# Antibody Fv variants against a cupin

Target, a cupin from Pseudomonadota: MALDHAQPLDIINVQPLAGKLQDVKTHSLLKTGKLQLMRLVLAADQSVPEHQVPGEITIQCLEGQAVVSTPGLSRTLGAGELMALSGGEPHALKATTAASLLVTILLNP

Starting Fv, numbered sequentially along each chain: VH: QVQLVQSGAEVKKPGASVKVSCKAFGYTFTSFGIHWVRQAPGQGLEWVGWIVIIFDIKNYAQKFQGRVTMTRDTSISTAYMELSRLRSDDTAVYYCARNRDYGLAIAIWGQGTMVTVSS VL: DIQMTQSPSSVSASVGDRVTIACRASESVRSYLNWYQQRPGKAPQLLIYAASSLQSGVPSRFSGSGSGTDFTLTINSLQPEDFATYYCQQSGNTRHTFGGGTKLEIK

The predicted pose of the binder on its target:
Amino acid sequence: MALDHAQPLDIINVQPLAGKLQDVKTHSLLKTGKLQLMRLVLAADQSVPEHQVPGEITIQCLEGQAVVSTPGLSRTLGAGELMALSGGEPHALKATTAASLLVTILLNP
Amino acid sequence: QVQLVQSGAEVKKPGASVKVSCKAFGYTFTSFGIHWVRQAPGQGLEWVGWIVIIFDIKNYAQKFQGRVTMTRDTSISTAYMELSRLRSDDTAVYYCARNRDYGLAIAIWGQGTMVTVSS
Amino acid sequence: DIQMTQSPSSVSASVGDRVTIACRASESVRSYLNWYQQRPGKAPQLLIYAASSLQSGVPSRFSGSGSGTDFTLTINSLQPEDFATYYCQQSGNTRHTFGGGTKLEIK
């Protein structure tokens, strides 16, 4: 059985993609019944317009720079920086440079 | 230019399933969510759910939990809605729709797919 | 799911009249309240988003107001093309809901 995803207990590599960033698309790293980890890959100036997820979410910039916007607040994340959002909070993303981000999503409890 | 094109009308018997497709054109498919909204003949609009395409996260209206499945295939920019265990009161036009470029409001609608459930 | 109650369910009016349609949410949706117009046989069209912001291409005789749980759509100086059904819709949580609709009919 060939799986694209890691399983629990697997070591997941979240190092910057660096020179390979333009060759990789957004993908899931691990998905269980309660947890999803994704690498989000954005080109410079690429946006993910406002959206919502039911569970709590964290967005960690692994490389490059991206803006996370919520109602009334915008914050820029650089490499190694992380923001958490409550479940249901509308948010948008915009990469100011080519970026990859680790997104952790709590799936419905 | 920005356009959602749905699969054609379906006639189904009670107990069957239907899968409606919604192909997106003219924008980056993964950047937006796809909503499904239905309208029974002579009735109001009813939100079925939406899929946040980039995360593959599904949000369903309570009454459809357990009967609806929303999926997407990003390689062909297509979203799907499957409704199982059909009954006559599922007869409706089913729309797929996309939010505005900025914000959560729905602004782009597909042409609708009539699903008729009859003996 | 957040319940959306529209009133009235129907209204008869004449060209040139002012019409106000109300929408109440069972819990706060902040300003995440949208209004749609639907003409017979057509897909809905967005009129107002974020409670009071006018969608591009929508005539200025349409306006929206409110926040939290109580919202209104106002149509000033009705035109013949305004006779349609109007729906509110909340997007304040992940399970969006429509109101029951208000049918606006010519007298």

All structures here were modelled, and every effect on binding is a prediction rather than a measurement.

## Heavy-chain CDR1 and CDR2

Heavy-chain S31D was predicted to be neutral, so the starting design remained the reference, the best design so far. The CDR1 serine had donated a hydrogen bond to the backbone of target S47, whereas aspartate rested against target P49. Heavy-chain F55 also lost contact with target V53. The gains and losses apparently balanced.

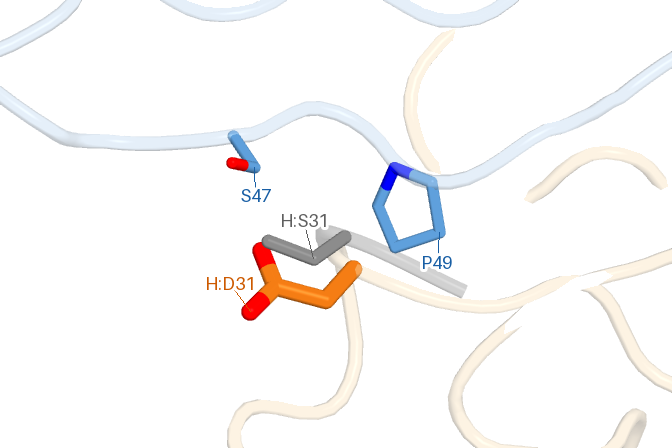
Heavy-chain S31D, with the old side chain in gray, the new one in orange and target S47 and P49 in blue. Throughout, dashed lines are the polar contacts of just the one model drawn; the description keeps to bonds found in a majority of the models.

Heavy-chain I57L ranked worse than the reference and was dropped. In CDR2, isoleucine had lain against target V53 and I105. The leucine variant could not be placed reliably on the target, so its contacts offer no explanation for the cost of so conservative a mutation.

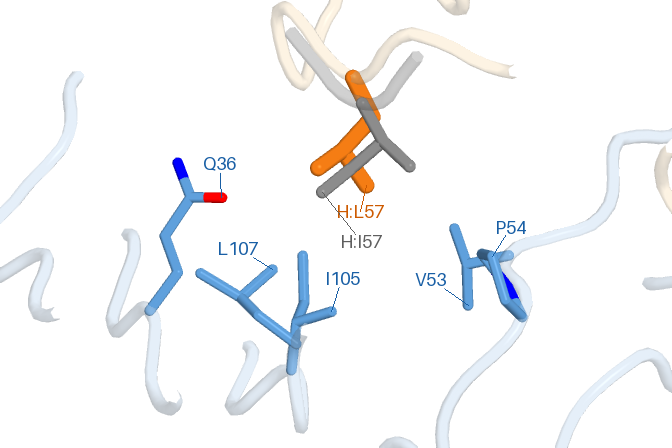
Heavy-chain I57L with target V53, P54, I105 and L107.

With heavy-chain F55R, computed binding went down sharply. Phenylalanine had occupied a largely hydrophobic pocket formed by target M38, H51, V53, I57, V103 and I105, while hydrogen bonding through its backbone to target Q36. No dependable binding mode emerged for the arginine variant, plausibly because burying a charge among these side chains is costly.

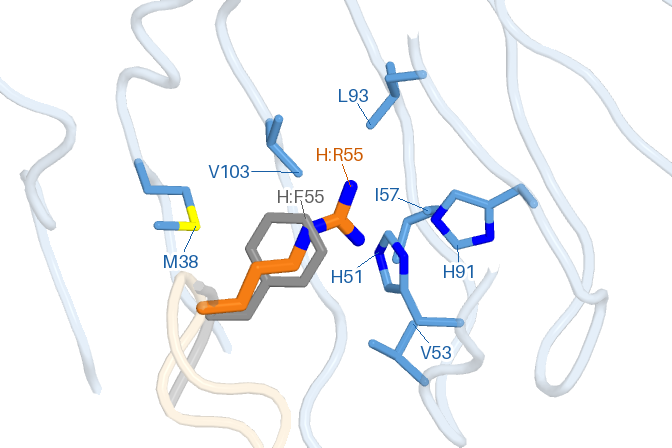
Heavy-chain F55R with target M38, H51, V53, I57 and V103.

Heavy-chain F55Y was a far better predicted binder and became the reference. Tyrosine kept the phenylalanine's contacts, reached target L40 and formed a hydrogen bond to target H51. An aromatic ring with a polar tip seems to suit this pocket, filling it further while offering its histidine a partner. The gain came despite the loss of a salt bridge between light-chain R30 and target E89.

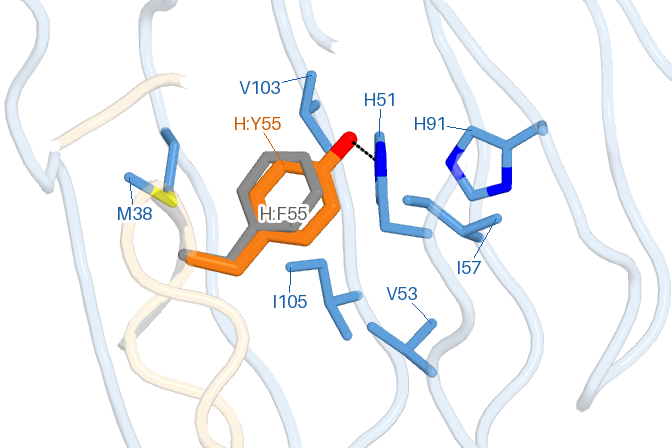
Heavy-chain F55Y with target M38, H51, V53, I57, V103 and I105.

## The CDR3 loops and their neighbours around target E50 and Q52

The modelled interface deteriorated greatly with light-chain Y32N+S91D+G92P. In CDR1, Y32 had hydrogen bonded to target E50 and leaned on target P71 and P90, but the smaller asparagine made no lasting contact. In CDR3, P92 gained a backbone hydrogen bond to target Q52, while positions 91 and 93 lost theirs. Removing the ring and adding an acid may both have hurt, though neither was tested alone.

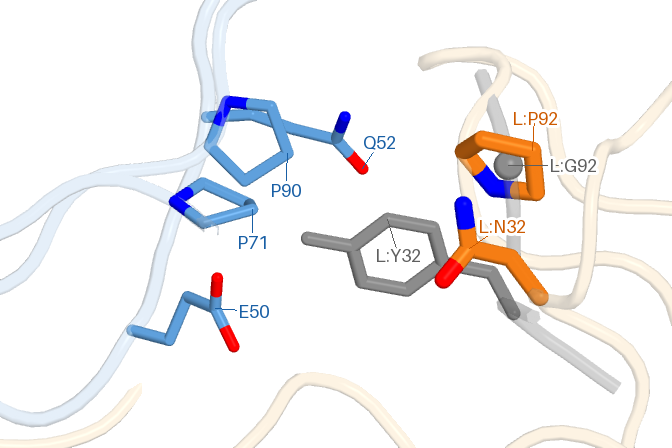
Light-chain Y32N and G92P with target E50, Q52, P71 and P90.

Heavy-chain I57M+D101Y with light-chain T94I left computed binding about level and was not kept. The flexible methionine extended beyond target V53 to P54, I105 and L107. Heavy-chain Y101 met target P49 and formed a backbone-to-backbone hydrogen bond with target E50. However, light-chain I94 no longer reached target V53, and both heavy-chain W50 and light-chain S91 gave up interactions with target Q52, which may have offset the gains.

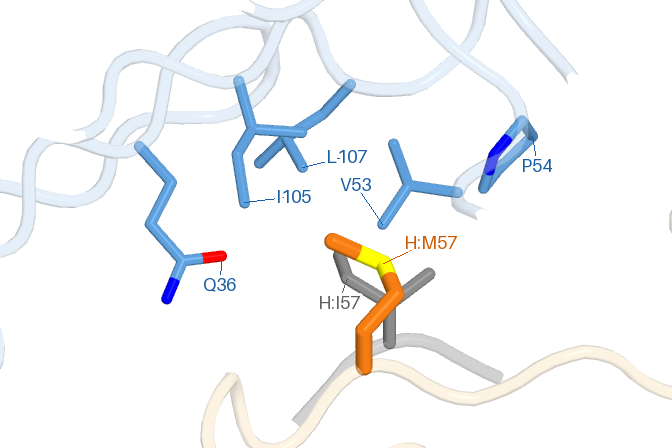
Heavy-chain I57M with target V53, P54, I105 and L107.

Heavy-chain Y102G+G103S with light-chain N93S ranked about the same as the reference, which stayed in place. Heavy-chain Y102 had no stable contact to lose, and position 103 only grazed target E50 before and after. Light-chain S93 preserved the asparagine's backbone hydrogen bond to target Q52, although the one from light-chain S91 disappeared. The replaced side chains probably contributed little in this setting.

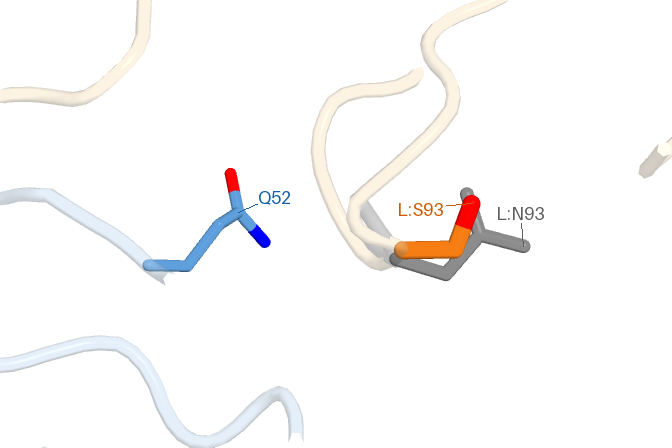
Light-chain N93S with target Q52.

## Heavy-chain CDR2 together with the light chain

Heavy-chain Y55F+G103T with light-chain Y32R was predicted to be strongly deleterious. The mutations removed the hydroxyl that had bonded to target H51, added a branched side chain near target E50, and replaced the ring lying against target P71 and P90 with a charged group. The resulting complex was too uncertain to show which mattered most.

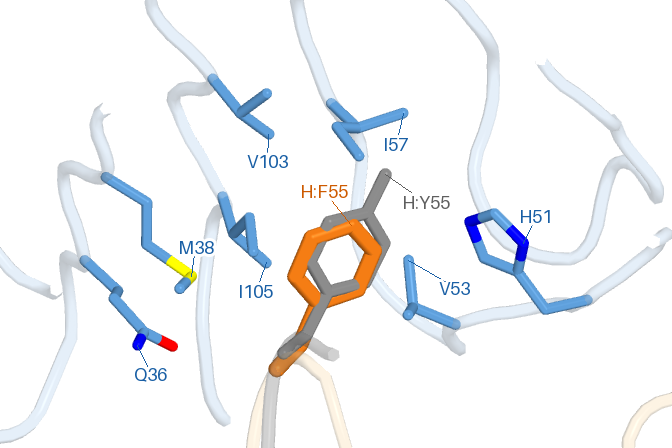
Heavy-chain Y55F with target Q36, M38, H51, V53 and I105.

Heavy-chain I54V with light-chain S91E+G92Y gave a much poorer predicted binder. Isoleucine had made hydrophobic contact with target L40 and V48, while light-chain S91 had bonded through its backbone to target Q52 and G92 had skimmed it. The variant had no trustworthy placement. Shorter reach at heavy-chain 54 and crowding around target Q52 are both possible causes.

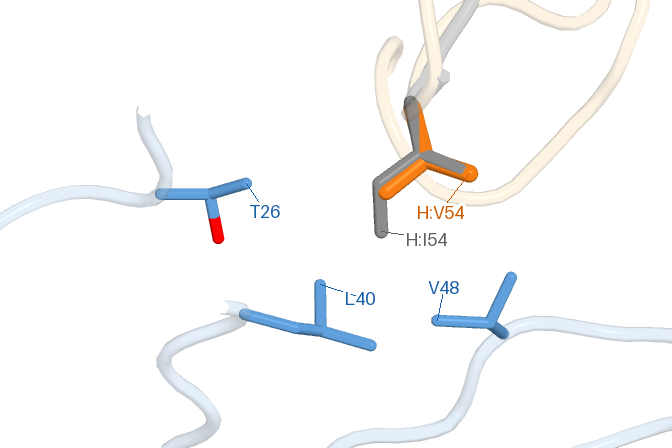
Heavy-chain I54V with target T26, L40 and V48.

Heavy-chain I54N with light-chain Y32F+S91T ranked far worse. Asparagine put a polar amide where isoleucine had met target L40 and V48, phenylalanine lacked the hydroxyl for target E50, and threonine added bulk near target Q52. Any of these could have contributed, but the model was too unreliable to read new contacts from.

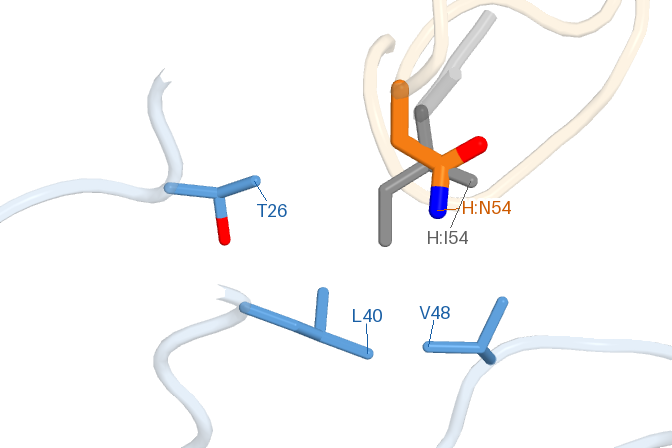
Heavy-chain I54N with target T26, L40 and V48.

## Heavy-chain loops along target P49 to H51

Computed binding went up with heavy-chain F32W+D101P and light-chain N93S, and all three mutations joined the reference. Tryptophan kept the phenylalanine's contact with target P49. Heavy-chain D101 had only brushed that proline, whereas P101 formed a backbone-to-backbone hydrogen bond with target E50, which the backbone of heavy-chain G103 now bonded as well. Light-chain positions 91 and 93 lost their hydrogen bonds to target Q52. Proline may have steadied heavy-chain CDR3, but no variant isolated its effect.

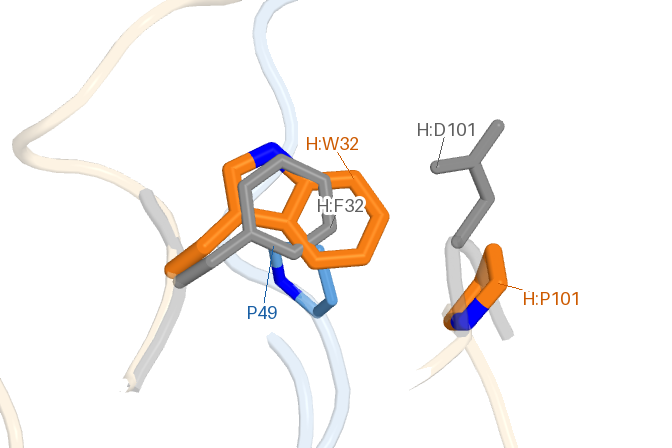
Heavy-chain F32W and D101P with target P49.

Heavy-chain Y55F, made alone on this reference, was predicted to be deleterious, so tyrosine stayed. Phenylalanine retained the backbone hydrogen bond to target Q36 and much of the pocket, but lost the hydrogen bond to target H51 and the contacts with target L40 and V53. This suggests that the hydroxyl helped seat the ring as well as supplying a polar interaction.

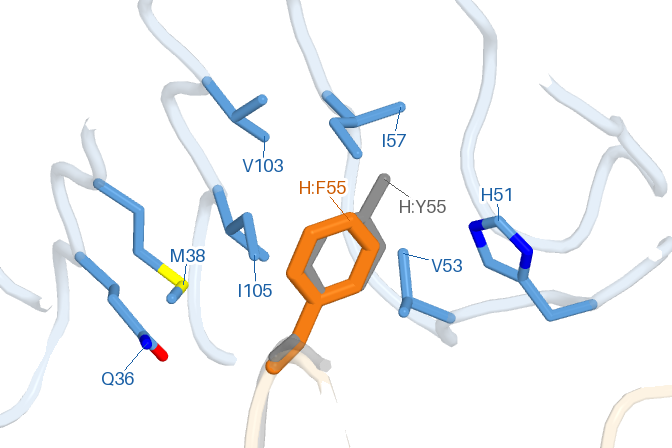
Heavy-chain Y55F with target Q36, M38, H51, V53 and I105.

Heavy-chain G33P improved the modelled interface and was carried forward. Glycine had made no persistent contact, while proline pressed against target H51. Nearby, heavy-chain W50 reached target P54, heavy-chain I57 reached target L107, and heavy-chain L104 gained a backbone hydrogen bond to target E50. In exchange, target H51 lost its contacts with heavy-chain W50 and V52 and its hydrogen bond to heavy-chain Y55, so that bond was evidently dispensable here. Proline probably helped by filling space and stiffening CDR1.

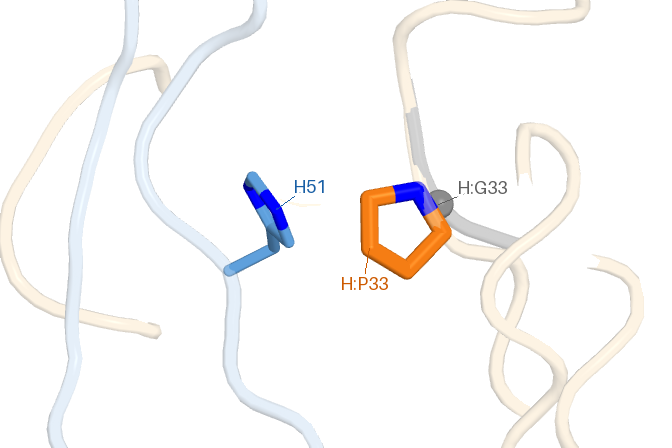
Heavy-chain G33P with target H51.

## Light-chain contacts and the adjoining heavy-chain loops

Light-chain S93R was predicted to be neutral and was not adopted. Serine and arginine alike made only glancing contact with target Q52. Tolerance of such different side chains suggests that this one points mostly into solvent.

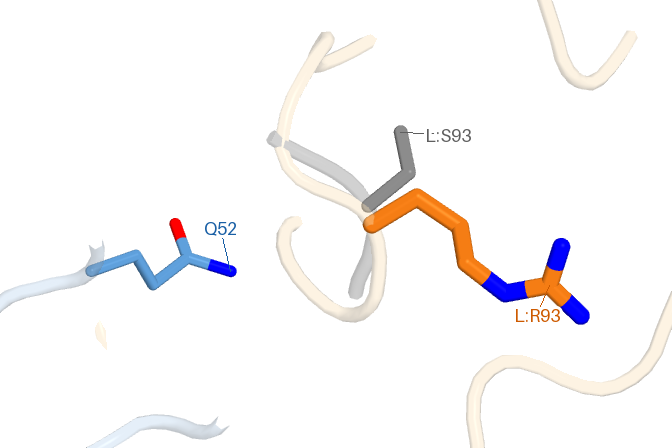
Light-chain S93R with target Q52.

Heavy-chain Y55H+N59L with light-chain Y32L was a poorer predicted binder than the reference. Histidine hydrogen bonded to target K31 and Q36 and still touched M38 and I105, but it let go of target L40, V53, I57 and V103. Heavy-chain L59 met target P54 much as asparagine had. Light-chain L32 lost target E50 and P71 and hardly reached P90. Replacing either tyrosine could account for the decline, as both substitutes covered less of the target.

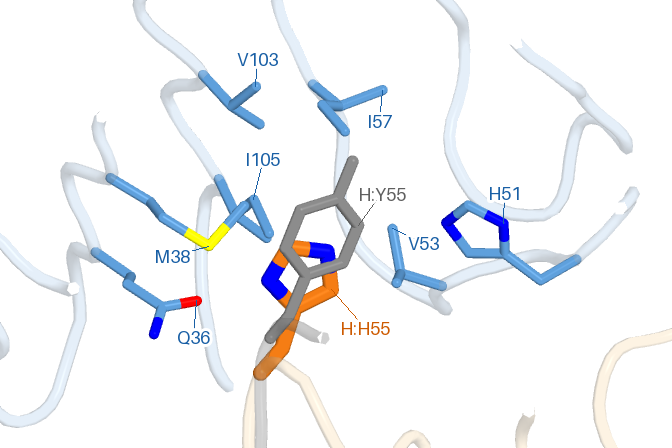
Heavy-chain Y55H with target Q36, M38, V53, I57, V103 and I105.

With heavy-chain W32F+G103S and light-chain T94V, computed binding fell steeply. Phenylalanine still lay against target P49, and valine touched target P54 as well as Q52. Heavy-chain CDR3, however, loosened its hold on target E50: positions 103 and 104 lost their backbone hydrogen bonds and Y102 lost its contact, although N99 gained a bond to the target backbone there. G103S had earlier been tolerated in a different combination, so glycine may matter only once the loop lies closely along target E50. The other mutations could also be responsible.

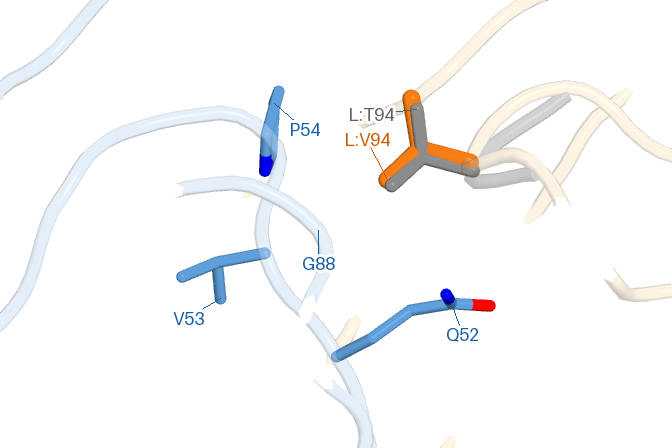
Light-chain T94V with target Q52, V53, P54 and G88.

## The whole interface

The best design overall carried heavy-chain F32W+G33P+F55Y+D101P and light-chain N93S. It ranked far better than the starting Fv, and its interface was predicted with confidence.

Its sequence: VH: QVQLVQSGAEVKKPGASVKVSCKAFGYTFTSWPIHWVRQAPGQGLEWVGWIVIIYDIKNYAQKFQGRVTMTRDTSISTAYMELSRLRSDDTAVYYCARNRPYGLAIAIWGQGTMVTVSS VL: DIQMTQSPSSVSASVGDRVTIACRASESVRSYLNWYQQRPGKAPQLLIYAASSLQSGVPSRFSGSGSGTDFTLTINSLQPEDFATYYCQQSGSTRHTFGGGTKLEIK

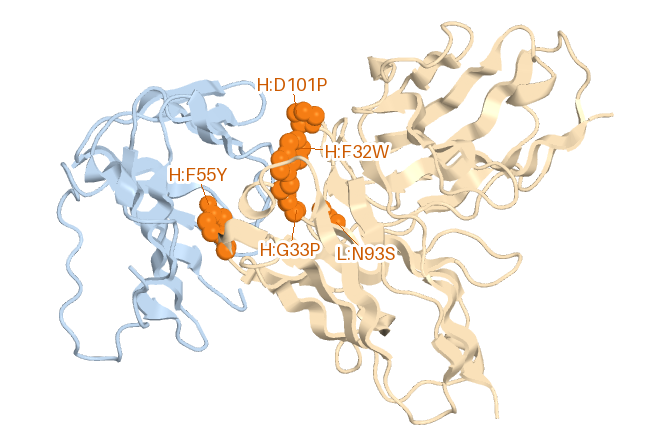
The whole final complex, with the target in pale blue, the binder in pale orange and the side chains that differ from the start as orange spheres.

The predictions favor a large aromatic residue at heavy-chain 55 for the pocket around target M38 and V103, with tyrosine ahead of phenylalanine. Beside it, they favor keeping isoleucine at heavy-chain 54 and 57 against the target's aliphatic surface. Along target P49 to H51, they favor proline at heavy-chain 33 and the combination of heavy-chain W32, P101 and G103, with the CDR3 backbone hydrogen bonding to target E50.

On the light chain, the favored arrangement has Y32 bonding to target E50 and covering P71 and P90, R30 pairing with target E89, and T94 and H96 meeting target Q52. Support for these comes from contacts and combined mutations, while light-chain 93 appears permissive.

The models argue against arginine at heavy-chain 55 and leucine at heavy-chain 57. Less certainly, because the mutations came in groups, they also disfavor histidine at heavy-chain 55, a smaller or polar residue at heavy-chain 54, replacing light-chain Y32, and acidic or bulkier side chains at light-chain 91 and 92.